The binder covers a mostly β-stranded surface of an SH3 domain-containing protein from Shimazuella. An exposed strand runs through this surface, flanked by tyrosines, small hydrophobic side chains and a few charges. The binder is a 64-residue minibinder.

Target sequence: MKKRLSITAMFTLVLTLFGFTSQAFAYQLYEVVTSTSGNYIYVRDYPSTSTGTVIGKVYDGQVVSYRCYTTGTTVSGYFGTSNIWDKIYLGKDHAGVSIYGYVSDTYIYTGSDSGSGLPCR

Starting binder: QEPGPNEKEIAPLLDEPPDEVIIAMPTPERQKELLEFAKKILKEKGINPKFILRLPDGKEVEVQ

Predicted structure:
């Protein structure tokens, strides 16, 4: 993970607490970063560049709503090399069911190297 | 349409209103613009989540 290289961030991470109660529901608004303005990355239905079908695109500078992370195939992107994929909200289908997709974390500015989001199930 | 935040960027917050919104943008200007827009639109819809800014150094600050 390569977002915020900070020794100070390690101390902050250590201070996170314990929670047995139901957690507050949160959205994280993050920005897509590529090396070239106007460029984009694919959004896939599975966290894999080989088995994940492309279902959309997100563009450099675009804000995405992050839900959780999972592991998948390794990608080398703007922030380095990682097997972490971010699950993002894409909208609702015609039946009103929420649609999500996966993007490689290597293109997502989060302000944190790790531990800020929840793992997906 | 016009530059800056738009409803598409915050639509998920309207569709699934959260208890907290964390904003982490690369620049303070972008972060402020998105925060102010999200607060305005959500307030108009009666939605008042806790807003948290994640700063470039990793600190999180609750804002009103």

In the starting model, the binder's first strand pairs with target residues F25 to L29 through backbone hydrogen bonds. Its first helix lies across target Y27, V63 and Y89, its second helix meets target L29 and E31, and its second strand reaches target Y30 and T110.

Every structure and outcome here comes from computation, with no assay behind it. Each step mutates the incumbent, the best design so far, and is compared with it.

## Step 1: M25A and P28K

Binder M25, in the loop after the first strand, rests against target L29, Y30, E31 and V63. P28, in the second helix, has no lasting target contact. Carrying M25A and P28K, the binder is predicted to bind far more weakly, and the starting design stays. The variant cannot be placed reliably on the target. Alanine may leave a hollow where methionine sat, but losing the proline could also matter.

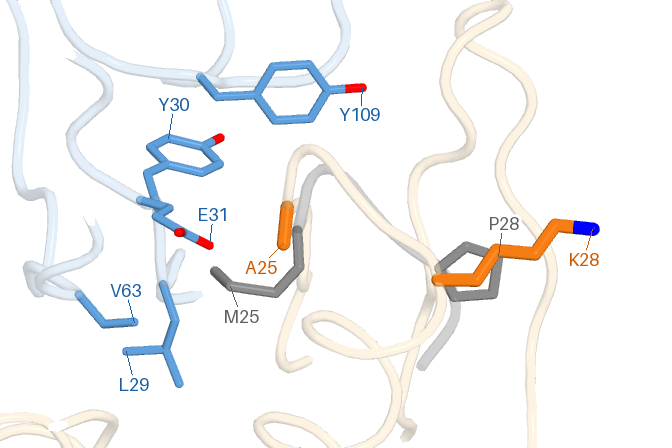
M25A and P28K near target L29, Y30, E31 and V63, with old side chains gray, new ones orange and target residues blue. Each close-up shows one of several predicted models, with close polar atoms joined by dashes; the text follows the consensus of the predictions, so the two can differ.

## Step 2: P3I and P12G

Binder P3, in the opening loop, has no regular partner, while P12 in the first helix lies against target Y27, S65 and Y89. The takeaway for P3I with P12G is that predicted binding improves, and both carry forward. I3 grazes target G61, and G12 only brushes the two tyrosines. Removing a proline may let the helix settle more comfortably, though neither mutation is tested alone.

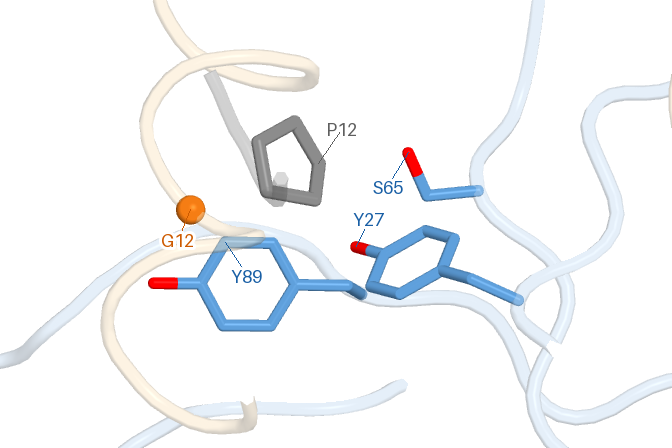
P12G beside target Y27, S65 and Y89.

## Step 3: L34R

Binder L34, in the second helix, sits against target L29 and V63. With L34R in place, the modelled binding is much worse, and the mutation is dropped. Arginine keeps V63 but loses L29, which binder M25 now touches. A charged group is probably a poor match for this hydrophobic patch.

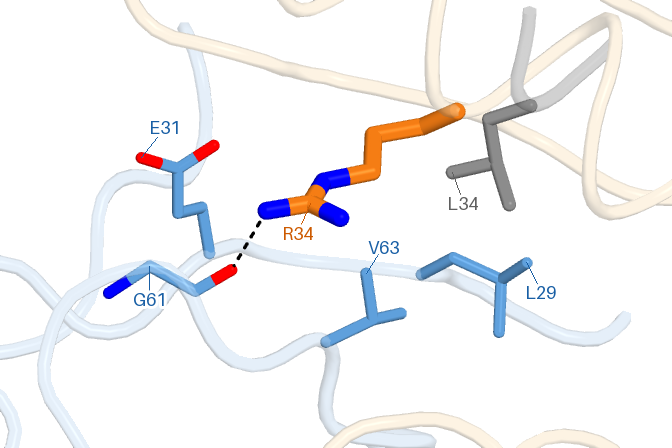
L34R near target L29, E31, G61 and V63.

## Step 4: G4M and V21F

Binder G4, in the opening loop, skims target G61, and V21 in the first strand leans on target L29. G4M with V21F is predicted to be strongly unfavorable for binding, so the incumbent stands. No dependable complex emerges. Phenylalanine may crowd the strand pairing, or the loop may need glycine's flexibility.

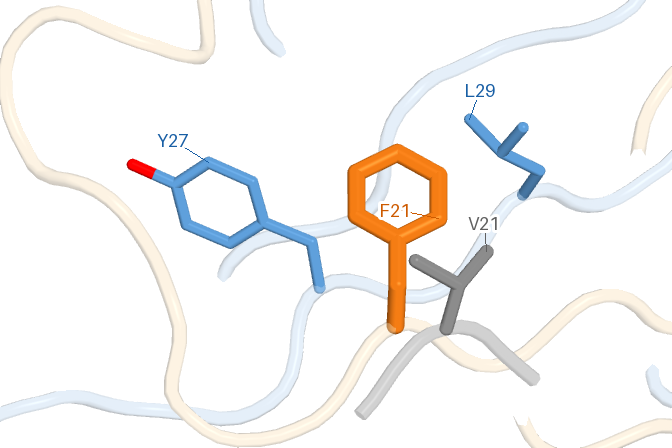
V21F beside target Y27 and L29.

## Step 5: L13G

Binder L13, in the first helix, rests on target Y27. Carrying L13G, the design is expected to bind more weakly than the incumbent, and leucine stays. Glycine makes only glancing contact with target Y27, R67 and Y89, and binder D15 loses its hydrogen bond to Y89. The likely costs are less cover for the Y27 ring and a looser helix, which already has a glycine next door.

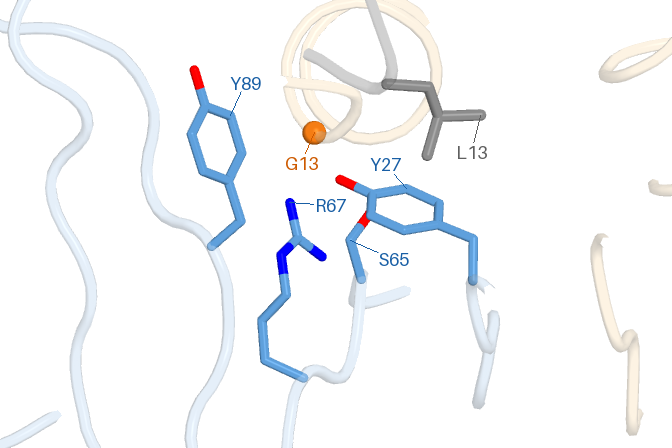
L13G near target Y27, S65, R67 and Y89.

## Step 6: D15A and I23S

Binder D15, in the first helix, hydrogen-bonds to target Y89 and touches target K92. I23, in the first strand, contacts target L29. With D15A and I23S, predicted binding deteriorates sharply, and neither is kept. The binder's position becomes uncertain. One mutation removes a hydrogen-bonding group and the other a hydrophobic, strand-favoring side chain, so either could be responsible.

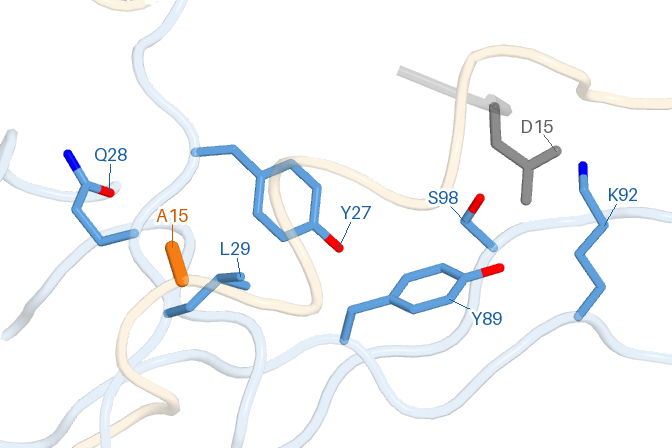
D15A near target Y27, Y89, K92 and S98, with the variant overlaid on the earlier design's pose.

## Step 7: M25F

In the incumbent, binder M25 lies against target Y30, E31 and V63. With M25F in place, the binder is predicted to bind much worse, and methionine is retained. The model finds no convincing placement. Hydrophobicity alone seems insufficient here: a rigid ring may not fit where a slender, flexible chain does.

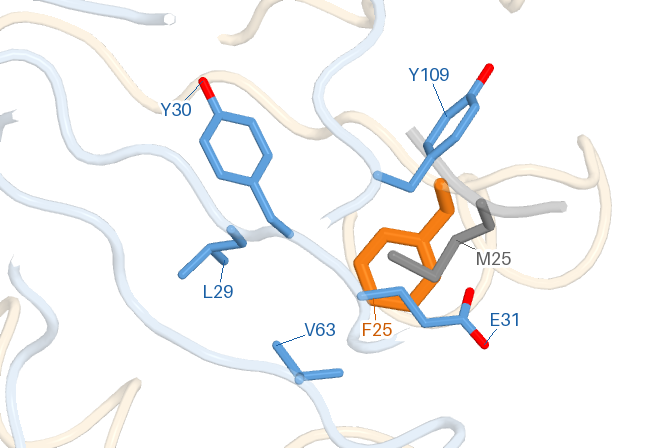
M25F among target L29, Y30, E31 and V63.

## Step 8: E9K and L13N

Binder E9, in the first helix, lightly brushes target Q62, V63 and S65, while L13 covers target Y27. E9K with L13N is highly unfavorable for computed binding, and the pair is discarded. There is no trustworthy complex to inspect. Putting a polar amide in place of leucine may cost the contact with Y27, but the charge reversal could contribute too.

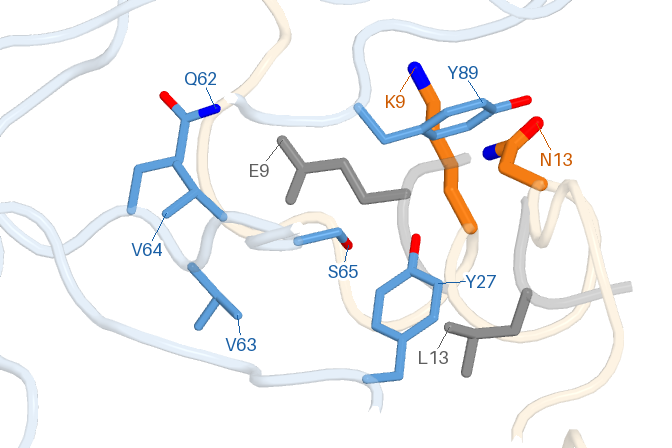
E9K and L13N near target Y27, Q62, V63 and S65, with the variant overlaid on the earlier design's pose.

## Step 9: E9W and P26M

Binder E9 again has only slight contacts, and P26, in the loop after the first strand, touches target E31 and Y109. Carrying E9W and P26M, the binder is predicted to bind about as well as the incumbent, which stays. W9 reaches target L29 and V63. M26 adds target V33 and a backbone hydrogen bond to E31, and binder A24 also pairs with the E31 backbone, but M25 loses target Y30. Gains and losses may simply offset each other.

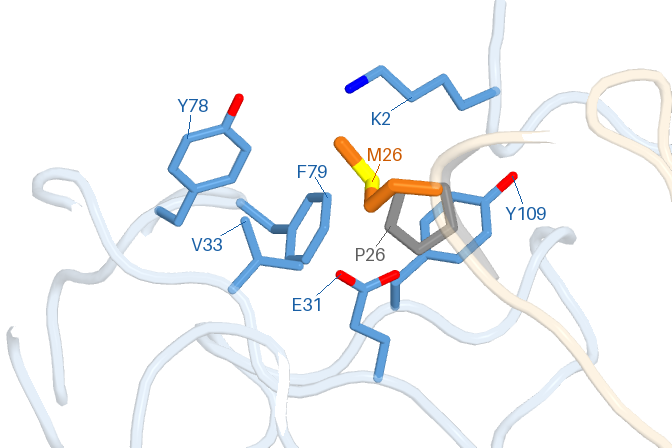
P26M near target E31, V33 and Y109, with the old binder overlaid on the new pose.

## Step 10: E9N

Binder E9 still only skims target Q62, V63 and S65. For E9N, predicted binding improves, and the variant becomes the incumbent. N9 settles against V63 and makes a backbone hydrogen bond with S65. Binder A11 and E16 gain contact with target Y89, and E16 hydrogen-bonds to target S98. A short, neutral side chain probably lets the helix seat more closely.

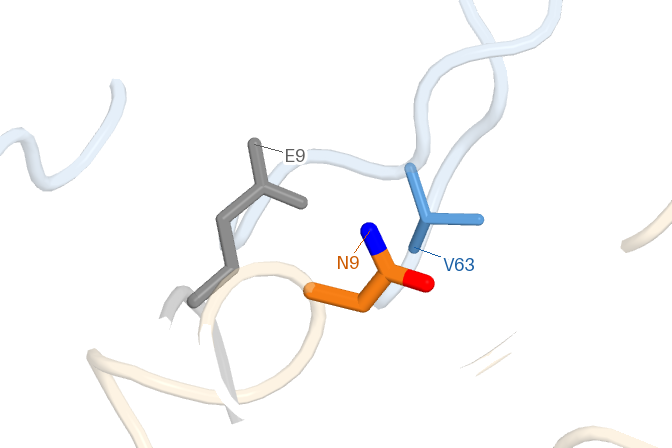
E9N beside target V63, with the old binder overlaid on the new pose.

## Step 11: P26R and R30K

Binder P26 touches target E31 and Y109. R30, in the second helix, forms a salt bridge with E31 and a hydrogen bond to the backbone of target G61. With P26R and R30K in place, the modelled binding is worse, and the incumbent is unchanged. R26 forms salt bridges with target E31 and D60, while K30 loses any regular contact. The binder shifts, and N9 gives up its bond to target S65. The new arginine may draw the binder away from a better seat.

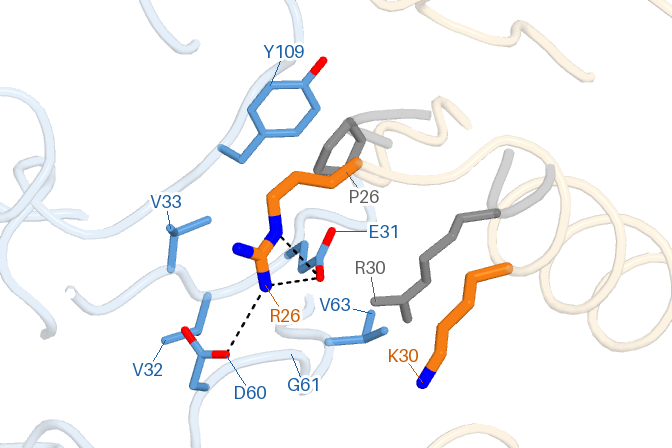
P26R and R30K near target E31, D60, G61 and Y109.

## Step 12: E16D and R54K

Binder E16, in the loop after the first helix, hydrogen-bonds to target Y27, S98 and Y100, forms a salt bridge with R67, and touches F25 and Y89. Binder R54, in the second strand, hydrogen-bonds to target Y30 and the T110 backbone and lies against G111. E16D with R54K is predicted to be very unfavorable, and both are dropped. D16 keeps the S98 bond and pairs with target K92 but loses the other polar links, and K54 merely grazes the surface. Both keep their charge, so reach and geometry probably matter at one or both sites.

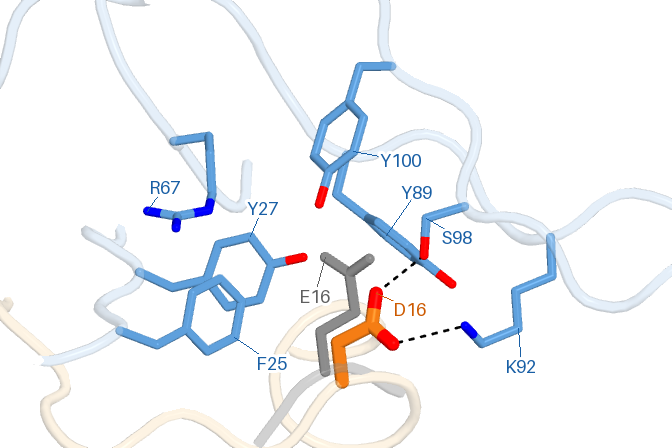
E16D among target Y27, R67, K92, S98 and Y100.

## Step 13: F37Y

Binder F37, in the second helix, has no consistent contact with the target. Carrying F37Y, the design is expected to be a much weaker binder, so phenylalanine stays. Tyrosine makes no regular contact either, yet binder I3 loses target G61 and N9 loses target V63 and S65. Direct contacts do not explain this; the hydroxyl may disturb the binder's own packing.

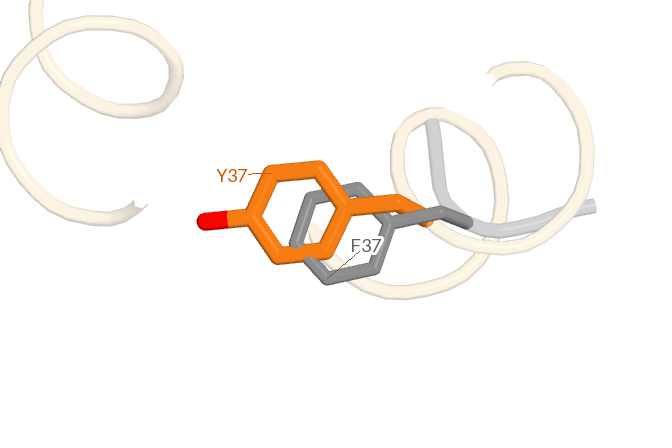
F37Y, with no target residue close enough to be drawn.

## Step 14: R54Q

Binder R54 links target Y30 to the T110 backbone and rests against G111. With R54Q, computed binding deteriorates greatly, and arginine is retained. Glutamine keeps the T110 bond but loses Y30 and G111. Arginine's length and branched hydrogen-bonding tip probably let it span the site.

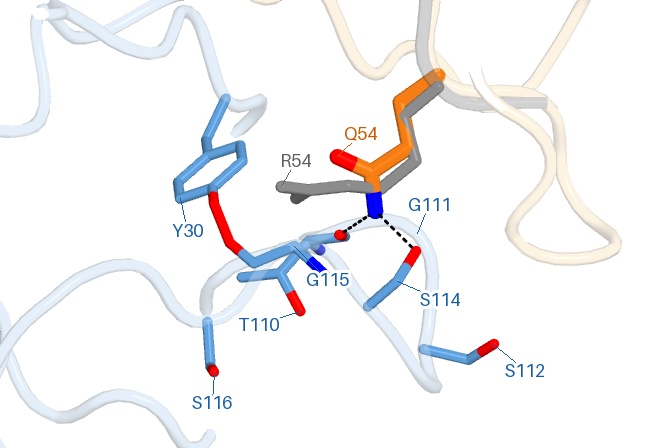
R54Q near target Y30, T110 and G111.

## Step 15: L34I and R54I

Binder L34 contacts target L29 and V63, and R54 bonds to target Y30 and T110. With L34I and R54I in place, the binder is predicted to bind worse, and neither carries forward. I34 keeps both partners, whereas I54 cannot form side-chain hydrogen bonds and only brushes target T110 to S112. That makes position 54 the likelier cause, although the contacts do not explain why this pair costs less than R54Q.

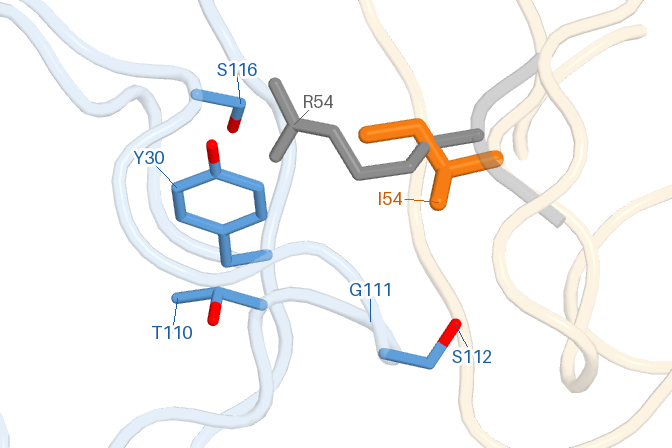
R54I near target Y30, T110, G111 and S112.

## Step 16: G12A and R30K

Binder G12 makes a backbone hydrogen bond with target S65, and R30 engages target E31 and the G61 backbone. G12A with R30K is favorable for predicted binding, and both join the incumbent. A12 nestles against target Y27 and Y89, and K30 keeps the E31 salt bridge. Binder R54 gains a hydrogen bond to target Q28, while E16 loses its salt bridge to target R67. Alanine may steady the helix and fill a small gap, but the credit cannot be divided. The result suggests that lysine alone was not the problem in step 11.

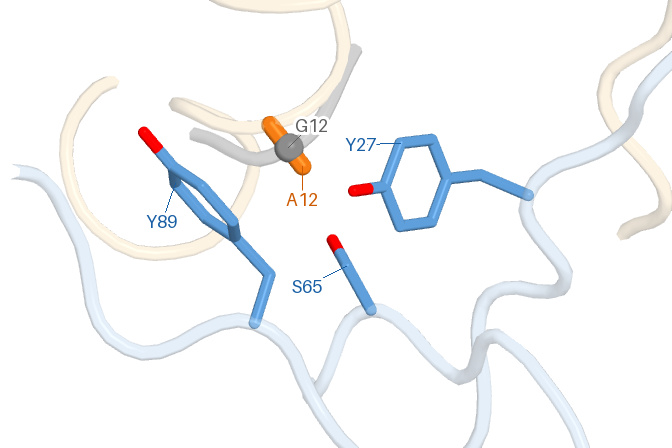
G12A beside target Y27, S65 and Y89.

## Step 17: D19F and K30H

Binder D19, just before the first strand, hydrogen-bonds to the backbone of target F25 through both its backbone and its side chain. K30 pairs with target E31. Carrying D19F and K30H, the binder is predicted to be far weaker, and the incumbent remains. F19 lies along target A24 to A26 but keeps only the backbone pairing, and H30 offers E31 a hydrogen bond in place of the salt bridge. Binder N9 and A12 also lose contacts. Either lost polar interaction could be to blame.

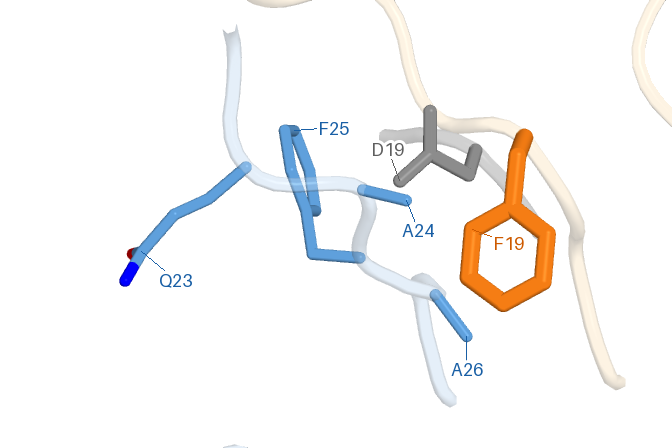
D19F beside target Q23, A24, F25 and A26.

## Step 18: V21I and A24I

In the binder's first strand, V21 touches target L29, while A24 pairs with the L29 backbone and contacts target Y30. For V21I with A24I, predicted binding falls steeply, and both are set aside. I21 keeps L29, and I24 adds target Q28, Y109 and T110. However, binder Q1, I3 and N9 lose target Y59, G61 and V63, respectively. Extra bulk on the strand may push the binder's opening segment out of position.

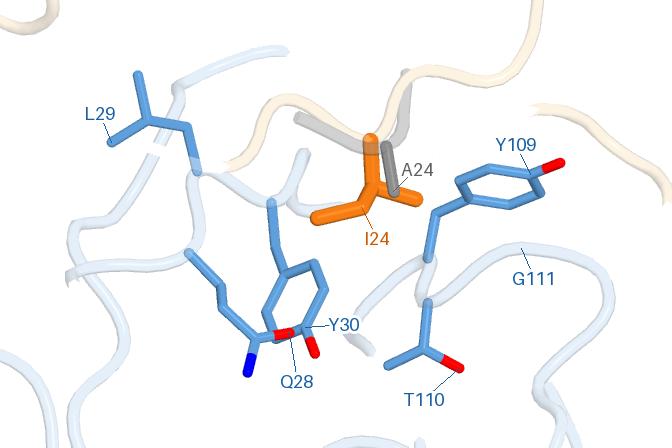
A24I among target Q28, L29, Y30, Y109 and T110.

## Step 19: I3V and N9K

Binder I3 lies against target G61, and N9 contacts target V63 and S65. With I3V and N9K in place, the modelled binding is much worse, and neither is kept. V3 has no lasting contact, K9 only grazes target Q62, and binder A12 loses target Y27 and Y89. Lysine may unseat the helix, which would fit step 8, but it is never tested alone.

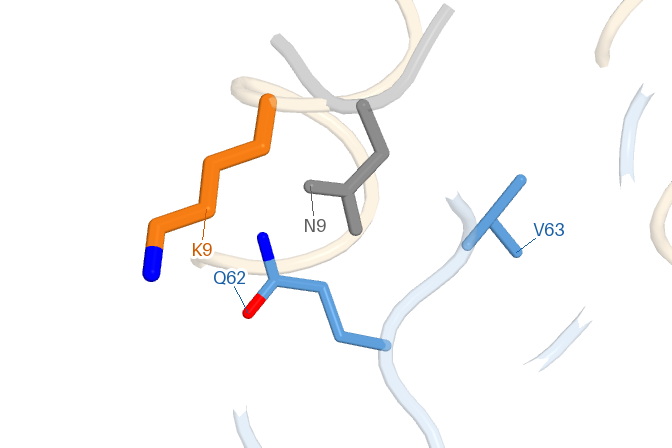
N9K near target Q62 and V63.

## The resulting design

The best design is the one from step 16, which differs from the start by P3I, E9N, P12A and R30K. It is predicted to bind far better than the starting binder, and its interface is modelled with confidence.

Final binder: QEIGPNEKNIAALLDEPPDEVIIAMPTPEKQKELLEFAKKILKEKGINPKFILRLPDGKEVEVQ

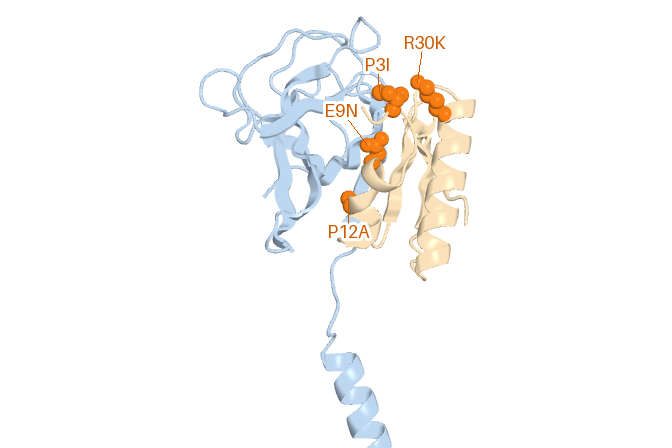
The whole final complex, with the target pale blue, the binder pale orange and side chains that differ from the start as orange spheres.

## What this target wants

The predictions favor a binder whose residues 19 to 24 pair, backbone to backbone, with target F25 to L29. Hydrophobic side chains of moderate size surround this pairing: binder V21, I23 and L34 against target L29, flexible M25 against target Y30 and E31, and L13 over target Y27. Along the first helix, the favored residues are compact, with neutral asparagine at 9 beside target V63 and S65, and alanine at 12 against target Y27 and Y89.

The favored polar residues have the right reach as well as the right charge. Binder R54 spans target Q28, Y30 and T110, E16 bonds to target Y27, S98 and Y100, and a positive side chain at 30 meets target E31. Binder D15 and D19 bond to target Y89 and F25. Apart from R54, the evidence for these comes from paired mutations and is less certain.

The single mutations argue against arginine at binder position 34, phenylalanine at 25, glycine at 13, glutamine at 54 and tyrosine at 37, even though that last position makes no regular target contact. The pairs add caution about lysine at 9 and extra bulk at 21 or 24. Overall, the predictions favor keeping both the strand and the first helix seated over adding contacts at any one spot.